# Substitutions in a minibinder against a CdiA toxin domain

The surface covered by the binder lay on a bacterial CdiA toxin EC869-like domain-containing protein. It consisted mainly of two neighbouring helices and the short loop leading into one of them. The 79-residue minibinder rested its first and third helices against this patch. All structures and outcomes described here were computed, and none was measured in an experiment.

Target sequence: MIDRFENGLATSIKSIDLDAATYQSGSTLTRTLNGYVDKVAGFQGRTWAGVRIRGQDITGRALDLAIPHSGSAAQQAIISQTVKYGASRGVTVNVIPFP

Starting binder sequence: SSAEENARQVGKALLEFQDIIEANPEKYNAKAAKTRAERRALAREAAKDFIAFLKEKGIDYEGPEEDLVDVFEFIFEQQ

This is the structural model for those sequences.
Amino acid sequence: MIDRFENGLATSIKSIDLDAATYQSGSTLTRTLNGYVDKVAGFQGRTWAGVRIRGQDITGRALDLAIPHSGSAAQQAIISQTVKYGASRGVTVNVIPFP
Amino acid sequence: SSAEENARQVGKALLEFQDIIEANPEKYNAKAAKTRAERRALAREAAKDFIAFLKEKGIDYEGPEEDLVDVFEFIFEQQ
């Protein structure tokens, strides 16, 4: 689901807790993150909050991943794979640390 | 913590190493791997090469090799 649309840029925002038990499985984390990329890549427009977005209005696509800490080295490797995968699908993946 | 910095360095280095994989398709030929065992053997080769790549950058990988094998198996499944 797109959370922000500004100046043609469609952005999905996801918060990821790398300490969660489910993300101790590398395959689960990979499928989750790549799935977020796929949903942004496939977004073709929607009406919400009185605003209509058409596919032709989309000039860029982003996934903002809010990740408060680094997790394991393997989890960071998975996140980097997601960045590369996103680029191949036309989606800019931004990893955003927060306190 | 130094463990957290190490993890961040590994993540950044993987982004660079994926470019090396893409530039060397004959060495990392995932399409020729027809069984999971063959895919994991290729992934283990990539994992060992990545650990060596990290060492060249002054980064010691401190986790199990198997965690990286899992990462490269997933990367190769997408090709």
């Amino acid at each position: 689901m797109i959370d922000r649309f500004e100046n043609g840029l469609a952005t999905s925002i996801k918060s990821i807790d790398l300490d969660a038990a489910t993300y101790q499985s590398g395959s689960t984390l990979t499928r989750t993150l790549n799935g977020y990329v796929d949903k942004v890549a496939g977004f073709q427009g929607r009406t919400w909050a009185g605003v209509r977005i058409r596919g032709q209005d989309i000039t860029g696509r982003a996934l903002d991943l809010a990740i408060p800490h680094s997790g394991s080295a393997a989890q960071q490797a998975i996140i980097s794979q997601t960045v590369k995968y996103g680029a191949s699908r036309g989606v800019t993946v931004n990893v955003i640390p927060f306190p | 913590s130094s463990a957290e910095e190490n993890a961040r360095q590994v993540g950044k280095a993987l982004l660079e190493f994926q470019d090396i994989i893409e530039a060397n398709p004959e060495k990392y030929n995932a399409k020729a791997a027809k069984t999971r065992a063959e895919r994991r053997a290729l992934a283990r080769e990539a994992a060992k090469d990545f650990i060596a790549f990290l060492k060249e950058k002054g980064i010691d990988y401190e986790g199990p090799e198997e965690d990286l094998v899992d990462v490269f198996e997933f990367i190769f499944e997408q090709q």

Each round began from the best design so far and was judged against it.

## Round 1: Q78->T

Binder Q78, in helix 3, formed a hydrogen bond with target Q81. Compared with the starting design, the binder carrying Q78->T showed essentially no change in predicted affinity, and the substitution was not kept. The threonine lay against target Y85 instead, so ring contact may have compensated for the lost bond.

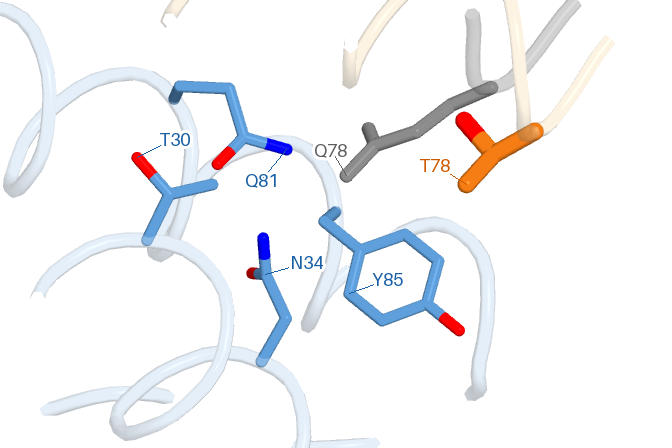
Q78->T near target T30, N34, Q81 and Y85, with the old side chain in gray, the new one in orange and target residues in blue. Here and below, any dashes link polar atoms that lie close in one sampled model; the discussion ignores those that don't recur across predictions.

## Round 2: E22->H

Binder E22, in helix 1, made a salt bridge with target K84. E22->H undermined the modelled interaction and was dropped. The variant could not be placed reliably on the target. Histidine is mostly neutral and probably could not replace the carboxylate's attraction to the lysine.

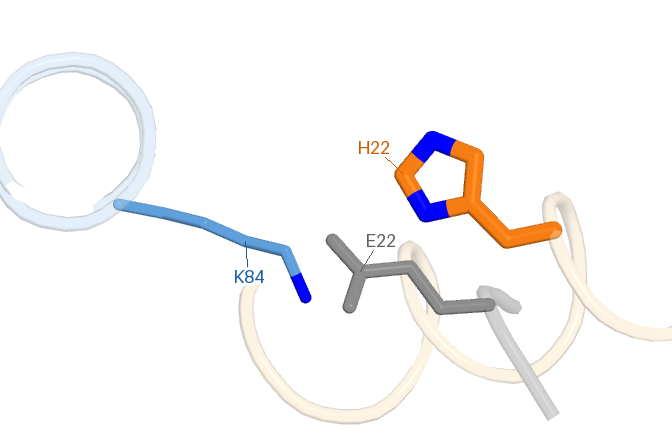
E22->H beside target K84.

## Round 3: V10->P

Binder V10, in helix 1, leaned on target A73. As a result of V10->P, predicted affinity decreased, and valine stayed. No dependable binding position emerged. Proline lacks the amide hydrogen that a helix needs, so it may have distorted helix 1 as well as altering the contact.

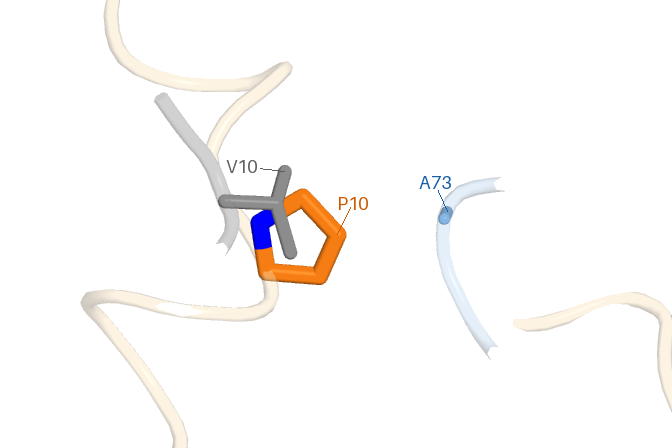
V10->P beside target A73.

## Round 4: A7->E

Binder A7 also touched target A73. For the A7->E variant, predicted binding deteriorated, and the change was discarded. Its placement was uncertain, but a long, charged side chain plausibly fitted poorly where a methyl group had sufficed.

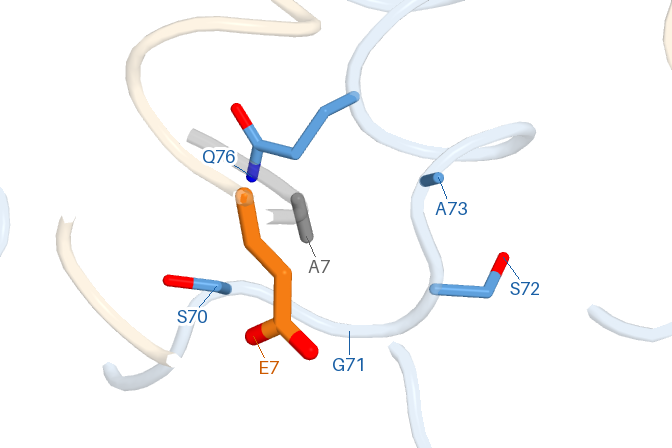
A7->E, overlaid on the earlier design's pose, with target S70, G71, S72, A73 and Q76.

## Round 5: K12->L

Binder K12, in helix 1, only grazed target S80. With K12->L, the modelled association seemed to hold, and the starting design remained the best so far. Leucine was just as peripheral, which suggested that neither charge nor hydrophobic bulk had much to act on here.

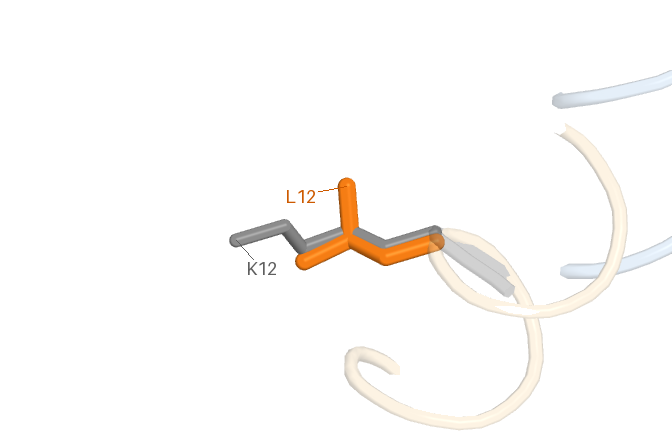
K12->L, with no target residue near enough to be drawn.

## Round 6: V10->A/L14->A

Binder V10 and L14 rested on target A73 and A77, respectively. Once V10->A/L14->A was made, the binder was expected to grip more loosely, so the pair was set aside. Its position on the target became unclear. Shortening both side chains probably removed nonpolar cover from the two target alanines, although their separate effects were unknown.

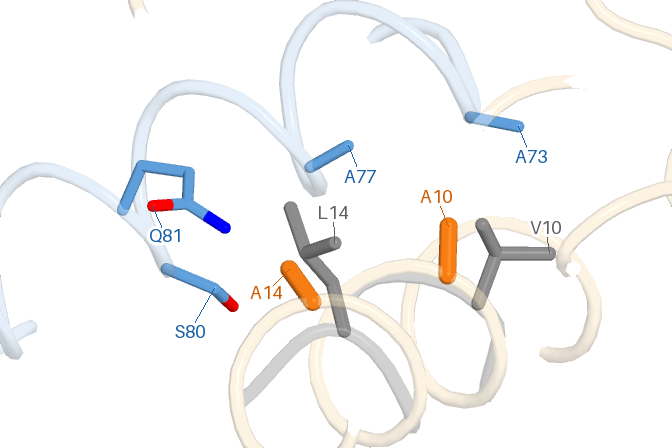
V10->A/L14->A near target A73, A77, S80 and Q81.

## Round 7: K12->A/Q78->H

Binder K12 lay at the fringe of target S80, and binder Q78 hydrogen-bonded to target Q81. The binder carrying K12->A/Q78->H showed a large gain in predicted affinity and became the best design so far.

A12 stayed peripheral, while H78 settled against target Y85. Binder F74 also gained contact with Y85, and binder V71 gained target Q81 while losing A77. A histidine and a phenylalanine gathered around the tyrosine ring offered a plausible explanation, but neither substitution was tested alone, so the gain belonged to the pair.

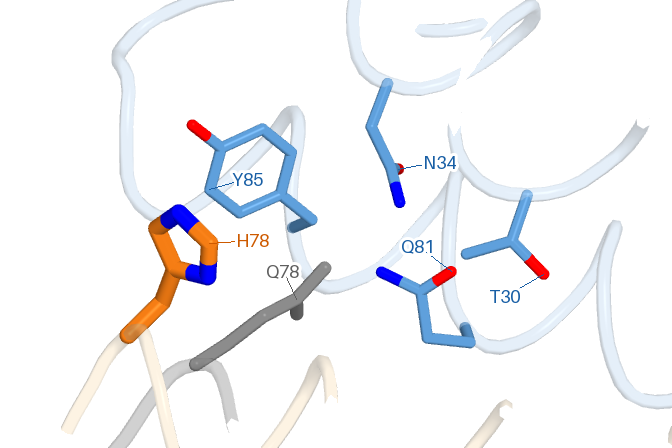
Q78->H near target T30, N34, Q81 and Y85.

## Round 8: D70->E/V71->F

In helix 3, binder D70 brushed target G26 and S27, while binder V71 sat against target I78 and Q81. D70->E/V71->F severely undermined the modelled interaction and was not adopted. No trustworthy arrangement of the complex was found. Both side chains grew, and either or both may have crowded the target's helices.

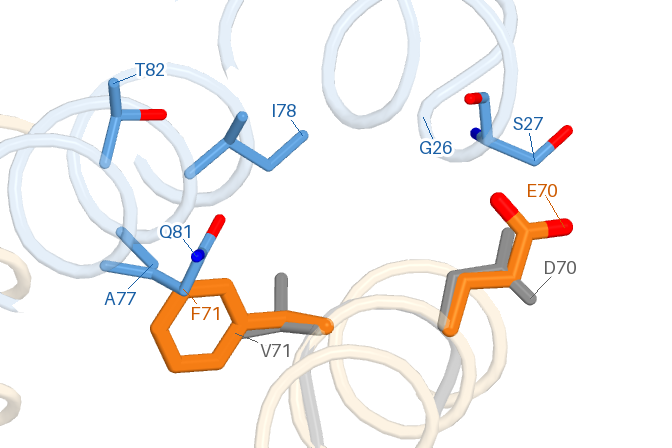
D70->E/V71->F, overlaid on the earlier design's pose, with target G26, S27, A77, I78, Q81 and T82.

## Round 9: V71->D

Binder V71, in contact with target I78 and Q81, was next changed alone. As a result of V71->D, predicted affinity fell sharply, and valine was retained. The variant had no well-defined binding position. Aspartate is close to valine in size, so the likely cost was burying a charge beside the nonpolar I78.

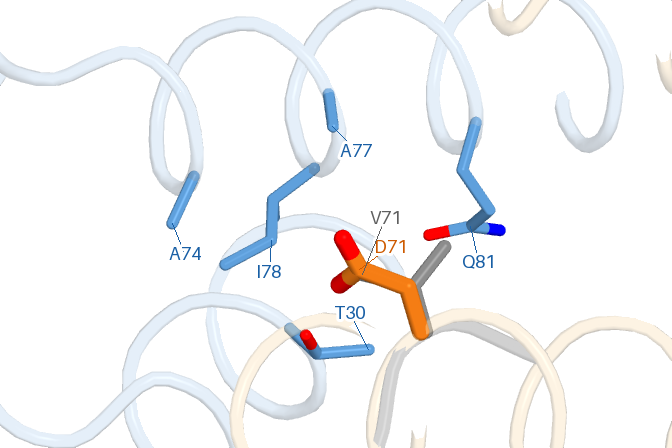
V71->D, overlaid on the earlier design's pose, with target T30, A74, A77, I78 and Q81.

## Round 10: F74->H

Binder F74 spanned both target helices, touching T30 and N34 on one and Q81 and Y85 on the other. For the F74->H variant, predicted binding deteriorated greatly, and it was abandoned. The complex could not be modelled with confidence. A smaller, more polar ring apparently could not replace the broad nonpolar face of phenylalanine.

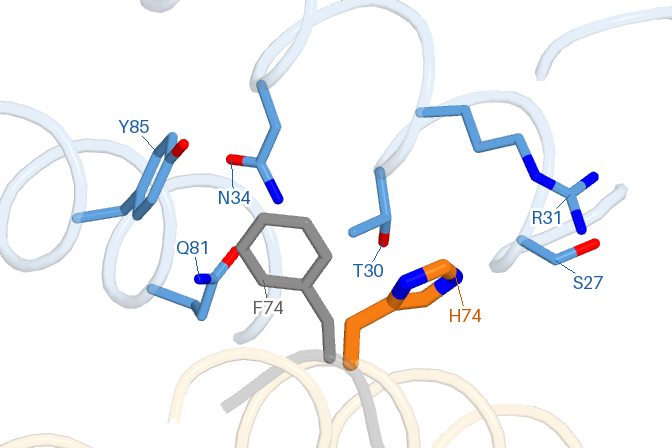
F74->H near target S27, T30, R31, N34, Q81 and Y85.

## Round 11: F74->E

The same phenylalanine, lying across target T30, N34, Q81 and Y85, was replaced with glutamate. With F74->E, the modelled association seemed to weaken, and F74 stayed.

Of those partners, glutamate kept only T30. Binder V71 slipped from target Q81 back to A77, and binder E4 lost its contact with target S70. The phenyl ring therefore seemed to help seat the whole binder. The contacts did not explain why glutamate cost less than histidine.

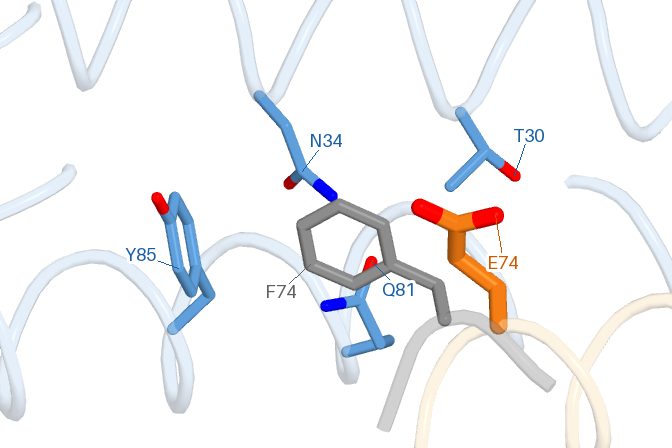
F74->E near target T30, N34, Q81 and Y85.

## Round 12: G11->S

Binder G11, in helix 1, made a backbone hydrogen bond to target S80. Once G11->S was made, the binder was expected to grip far more loosely, so glycine was kept. The variant's placement was unreliable. Glycine lets helices approach very closely, and even a serine side chain may have forced them apart.

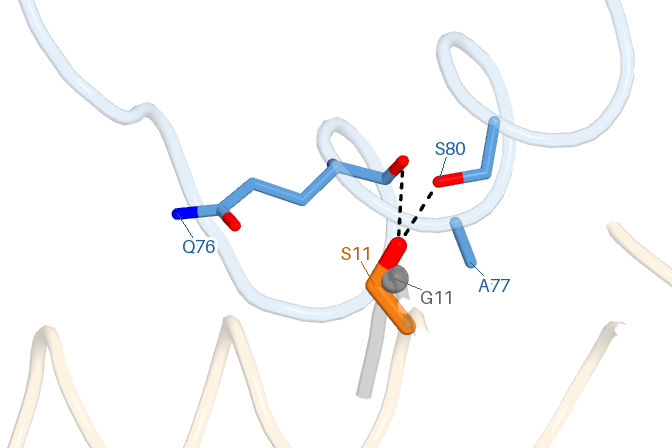
G11->S near target Q76, A77 and S80.

## Round 13: A7->R

Binder A7 now lightly touched target G71, S72, A73 and Q76, where the loop entered the helix. The binder carrying A7->R showed a large loss of predicted affinity and went no further. It found no convincing position on the target. Since glutamate had also fared poorly here, limited room was a likelier cause than the sign of the charge.

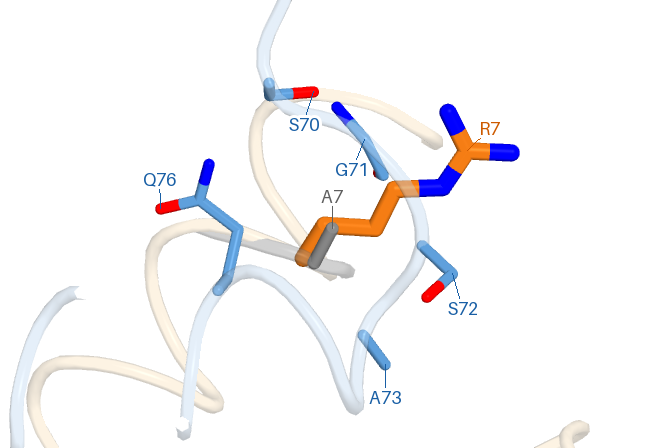
A7->R near target S70, G71, S72, A73 and Q76.

## Round 14: H78->D

Binder H78 rested against target Y85. H78->D strongly undermined the modelled interaction, and histidine remained. The binding geometry was left unresolved. Glutamine, threonine and histidine had all been accommodated here, which suggested that a short, negatively charged side chain was a poor neighbour for the tyrosine ring.

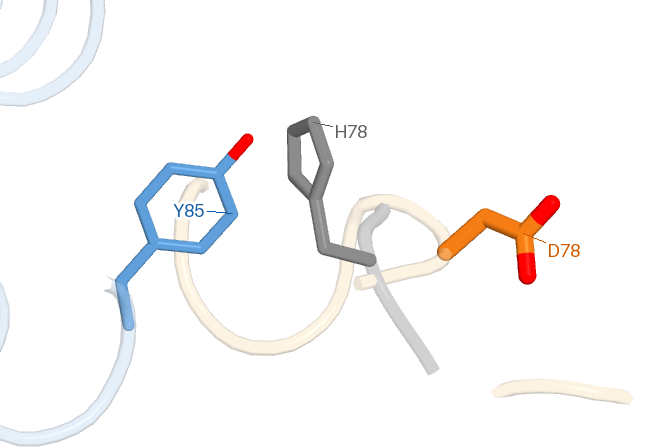
H78->D beside target Y85.

## Round 15: L14->M

Binder L14 covered target A77 and S80. As a result of L14->M, predicted affinity increased greatly, and this variant became the best design so far.

Methionine touched the same residues, while in helix 3 binder D67 gained a hydrogen bond to the backbone of target G26. The flexible, unbranched side chain may have preserved nonpolar cover while letting the binder settle differently. The local contacts alone did not account for so large a gain.

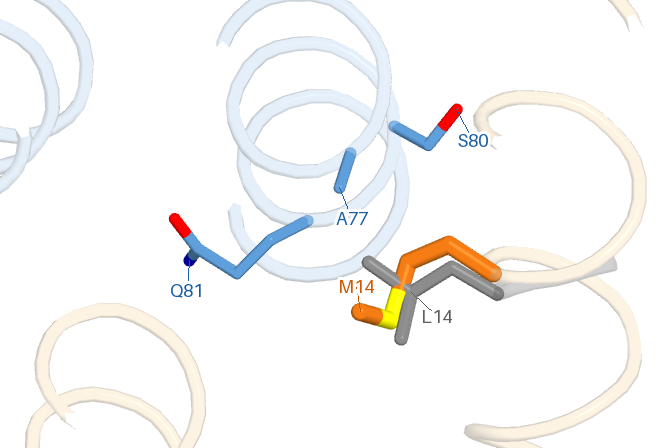
L14->M near target A77, S80 and Q81.

## Round 16: E4->R

Binder E4, near the start of helix 1, made only glancing contact with target S70. For the E4->R variant, predicted binding persisted about unchanged, and the substitution was not carried forward. Arginine skimmed S70 in the same way, so charge probably mattered little at this edge.

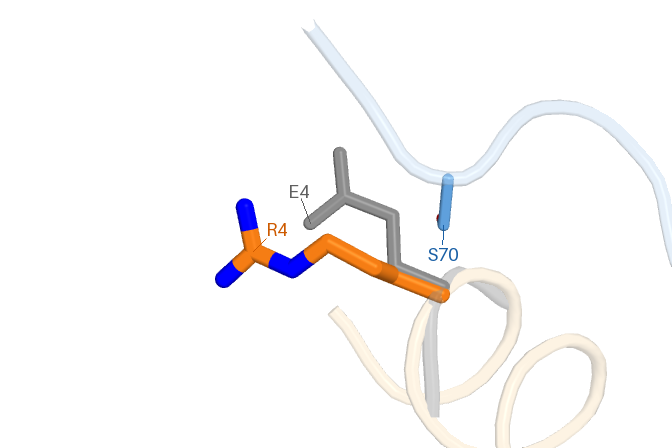
E4->R beside target S70.

## Round 17: E4->V

Binder E4, still at the margin of target S70, was replaced with valine. With E4->V, the modelled association seemed to hold, and glutamate was left in place. Valine also made only slight contact. Acidic, basic and nonpolar residues had fared alike, consistent with a position facing mostly solvent.

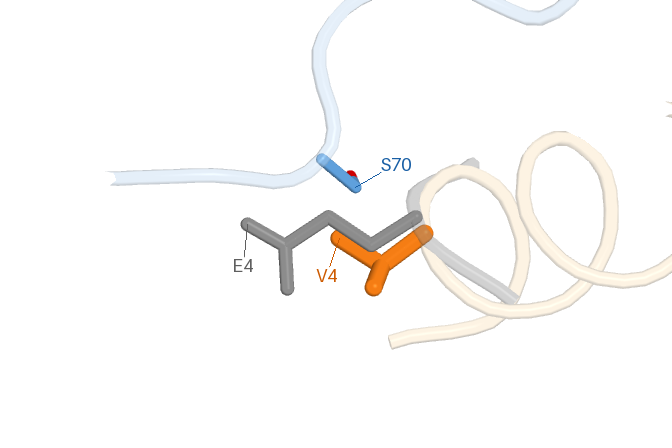
E4->V beside target S70.

## Round 18: V71->A

Binder V71 lay against target I78 and Q81. Once V71->A was made, the binder was expected to grip more tightly than the best design so far, and the substitution was kept.

Alanine retained Q81 but no longer reached I78. Giving up that contact may have let helix 3 sit more comfortably, as alanine is small and favors helices. A snug, uncharged site would also fit the losses with aspartate and with the pair containing phenylalanine.

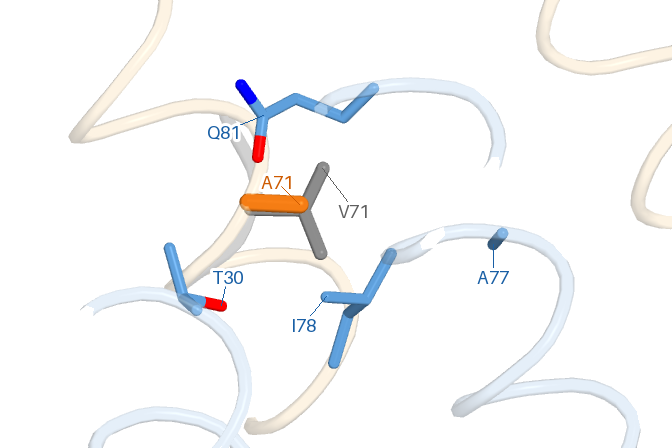
V71->A near target T30, A77, I78 and Q81.

## The best design

The best design overall carried K12->A/L14->M/V71->A/Q78->H. It was predicted to bind far better than the starting design, with a confidently modelled interface.

Final binder sequence: SSAEENARQVGAAMLEFQDIIEANPEKYNAKAAKTRAERRALAREAAKDFIAFLKEKGIDYEGPEEDLVDAFEFIFEHQ

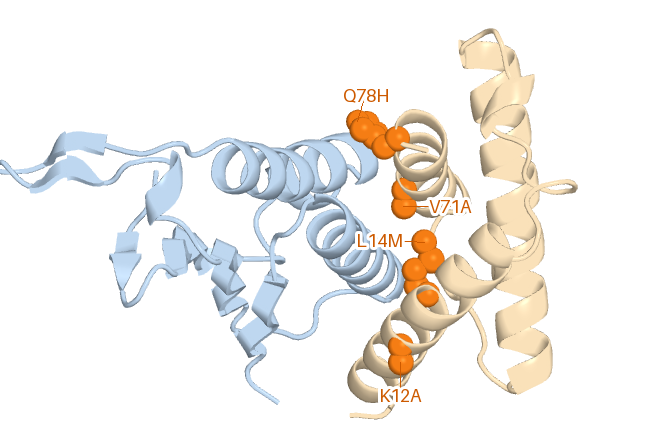
The whole final complex, with the target in pale blue, the binder in pale orange and side chains that differ from the start as orange spheres.

## What this target wants from a binder

Along binder helix 1, the predictions favored small residues at the closest approach: A7 against target Q76 and G11 against target S80. Around them they favored nonpolar cover, with V10 on target A73 and M14, preferred over leucine, on target A77 and S80. Acidic residues suited target K84. Binder D19 formed the salt bridge in the final model, and replacing E22 had been unfavorable in the starting design. Binder L15, Q18 and Y61 added contacts but were never varied.

Along helix 3, the predictions favored F74 bridging the target's helices, H78 (gained together with A12) against target Y85, and a small, uncharged A71 against target Q81. Binder I75 also touched Q81, while binder D67 and D70 hydrogen-bonded to the backbone of target G26 and S27, respectively.

The predictions argued against long charged side chains at binder position 7, proline at 10, serine at 11, and shortening 10 and 14 together. They also disfavored acids at 71, 74 and 78, histidine at 74, and enlarging 70 and 71 together. Positions 4 and 12 lay at the rim and tolerated the replacements tried.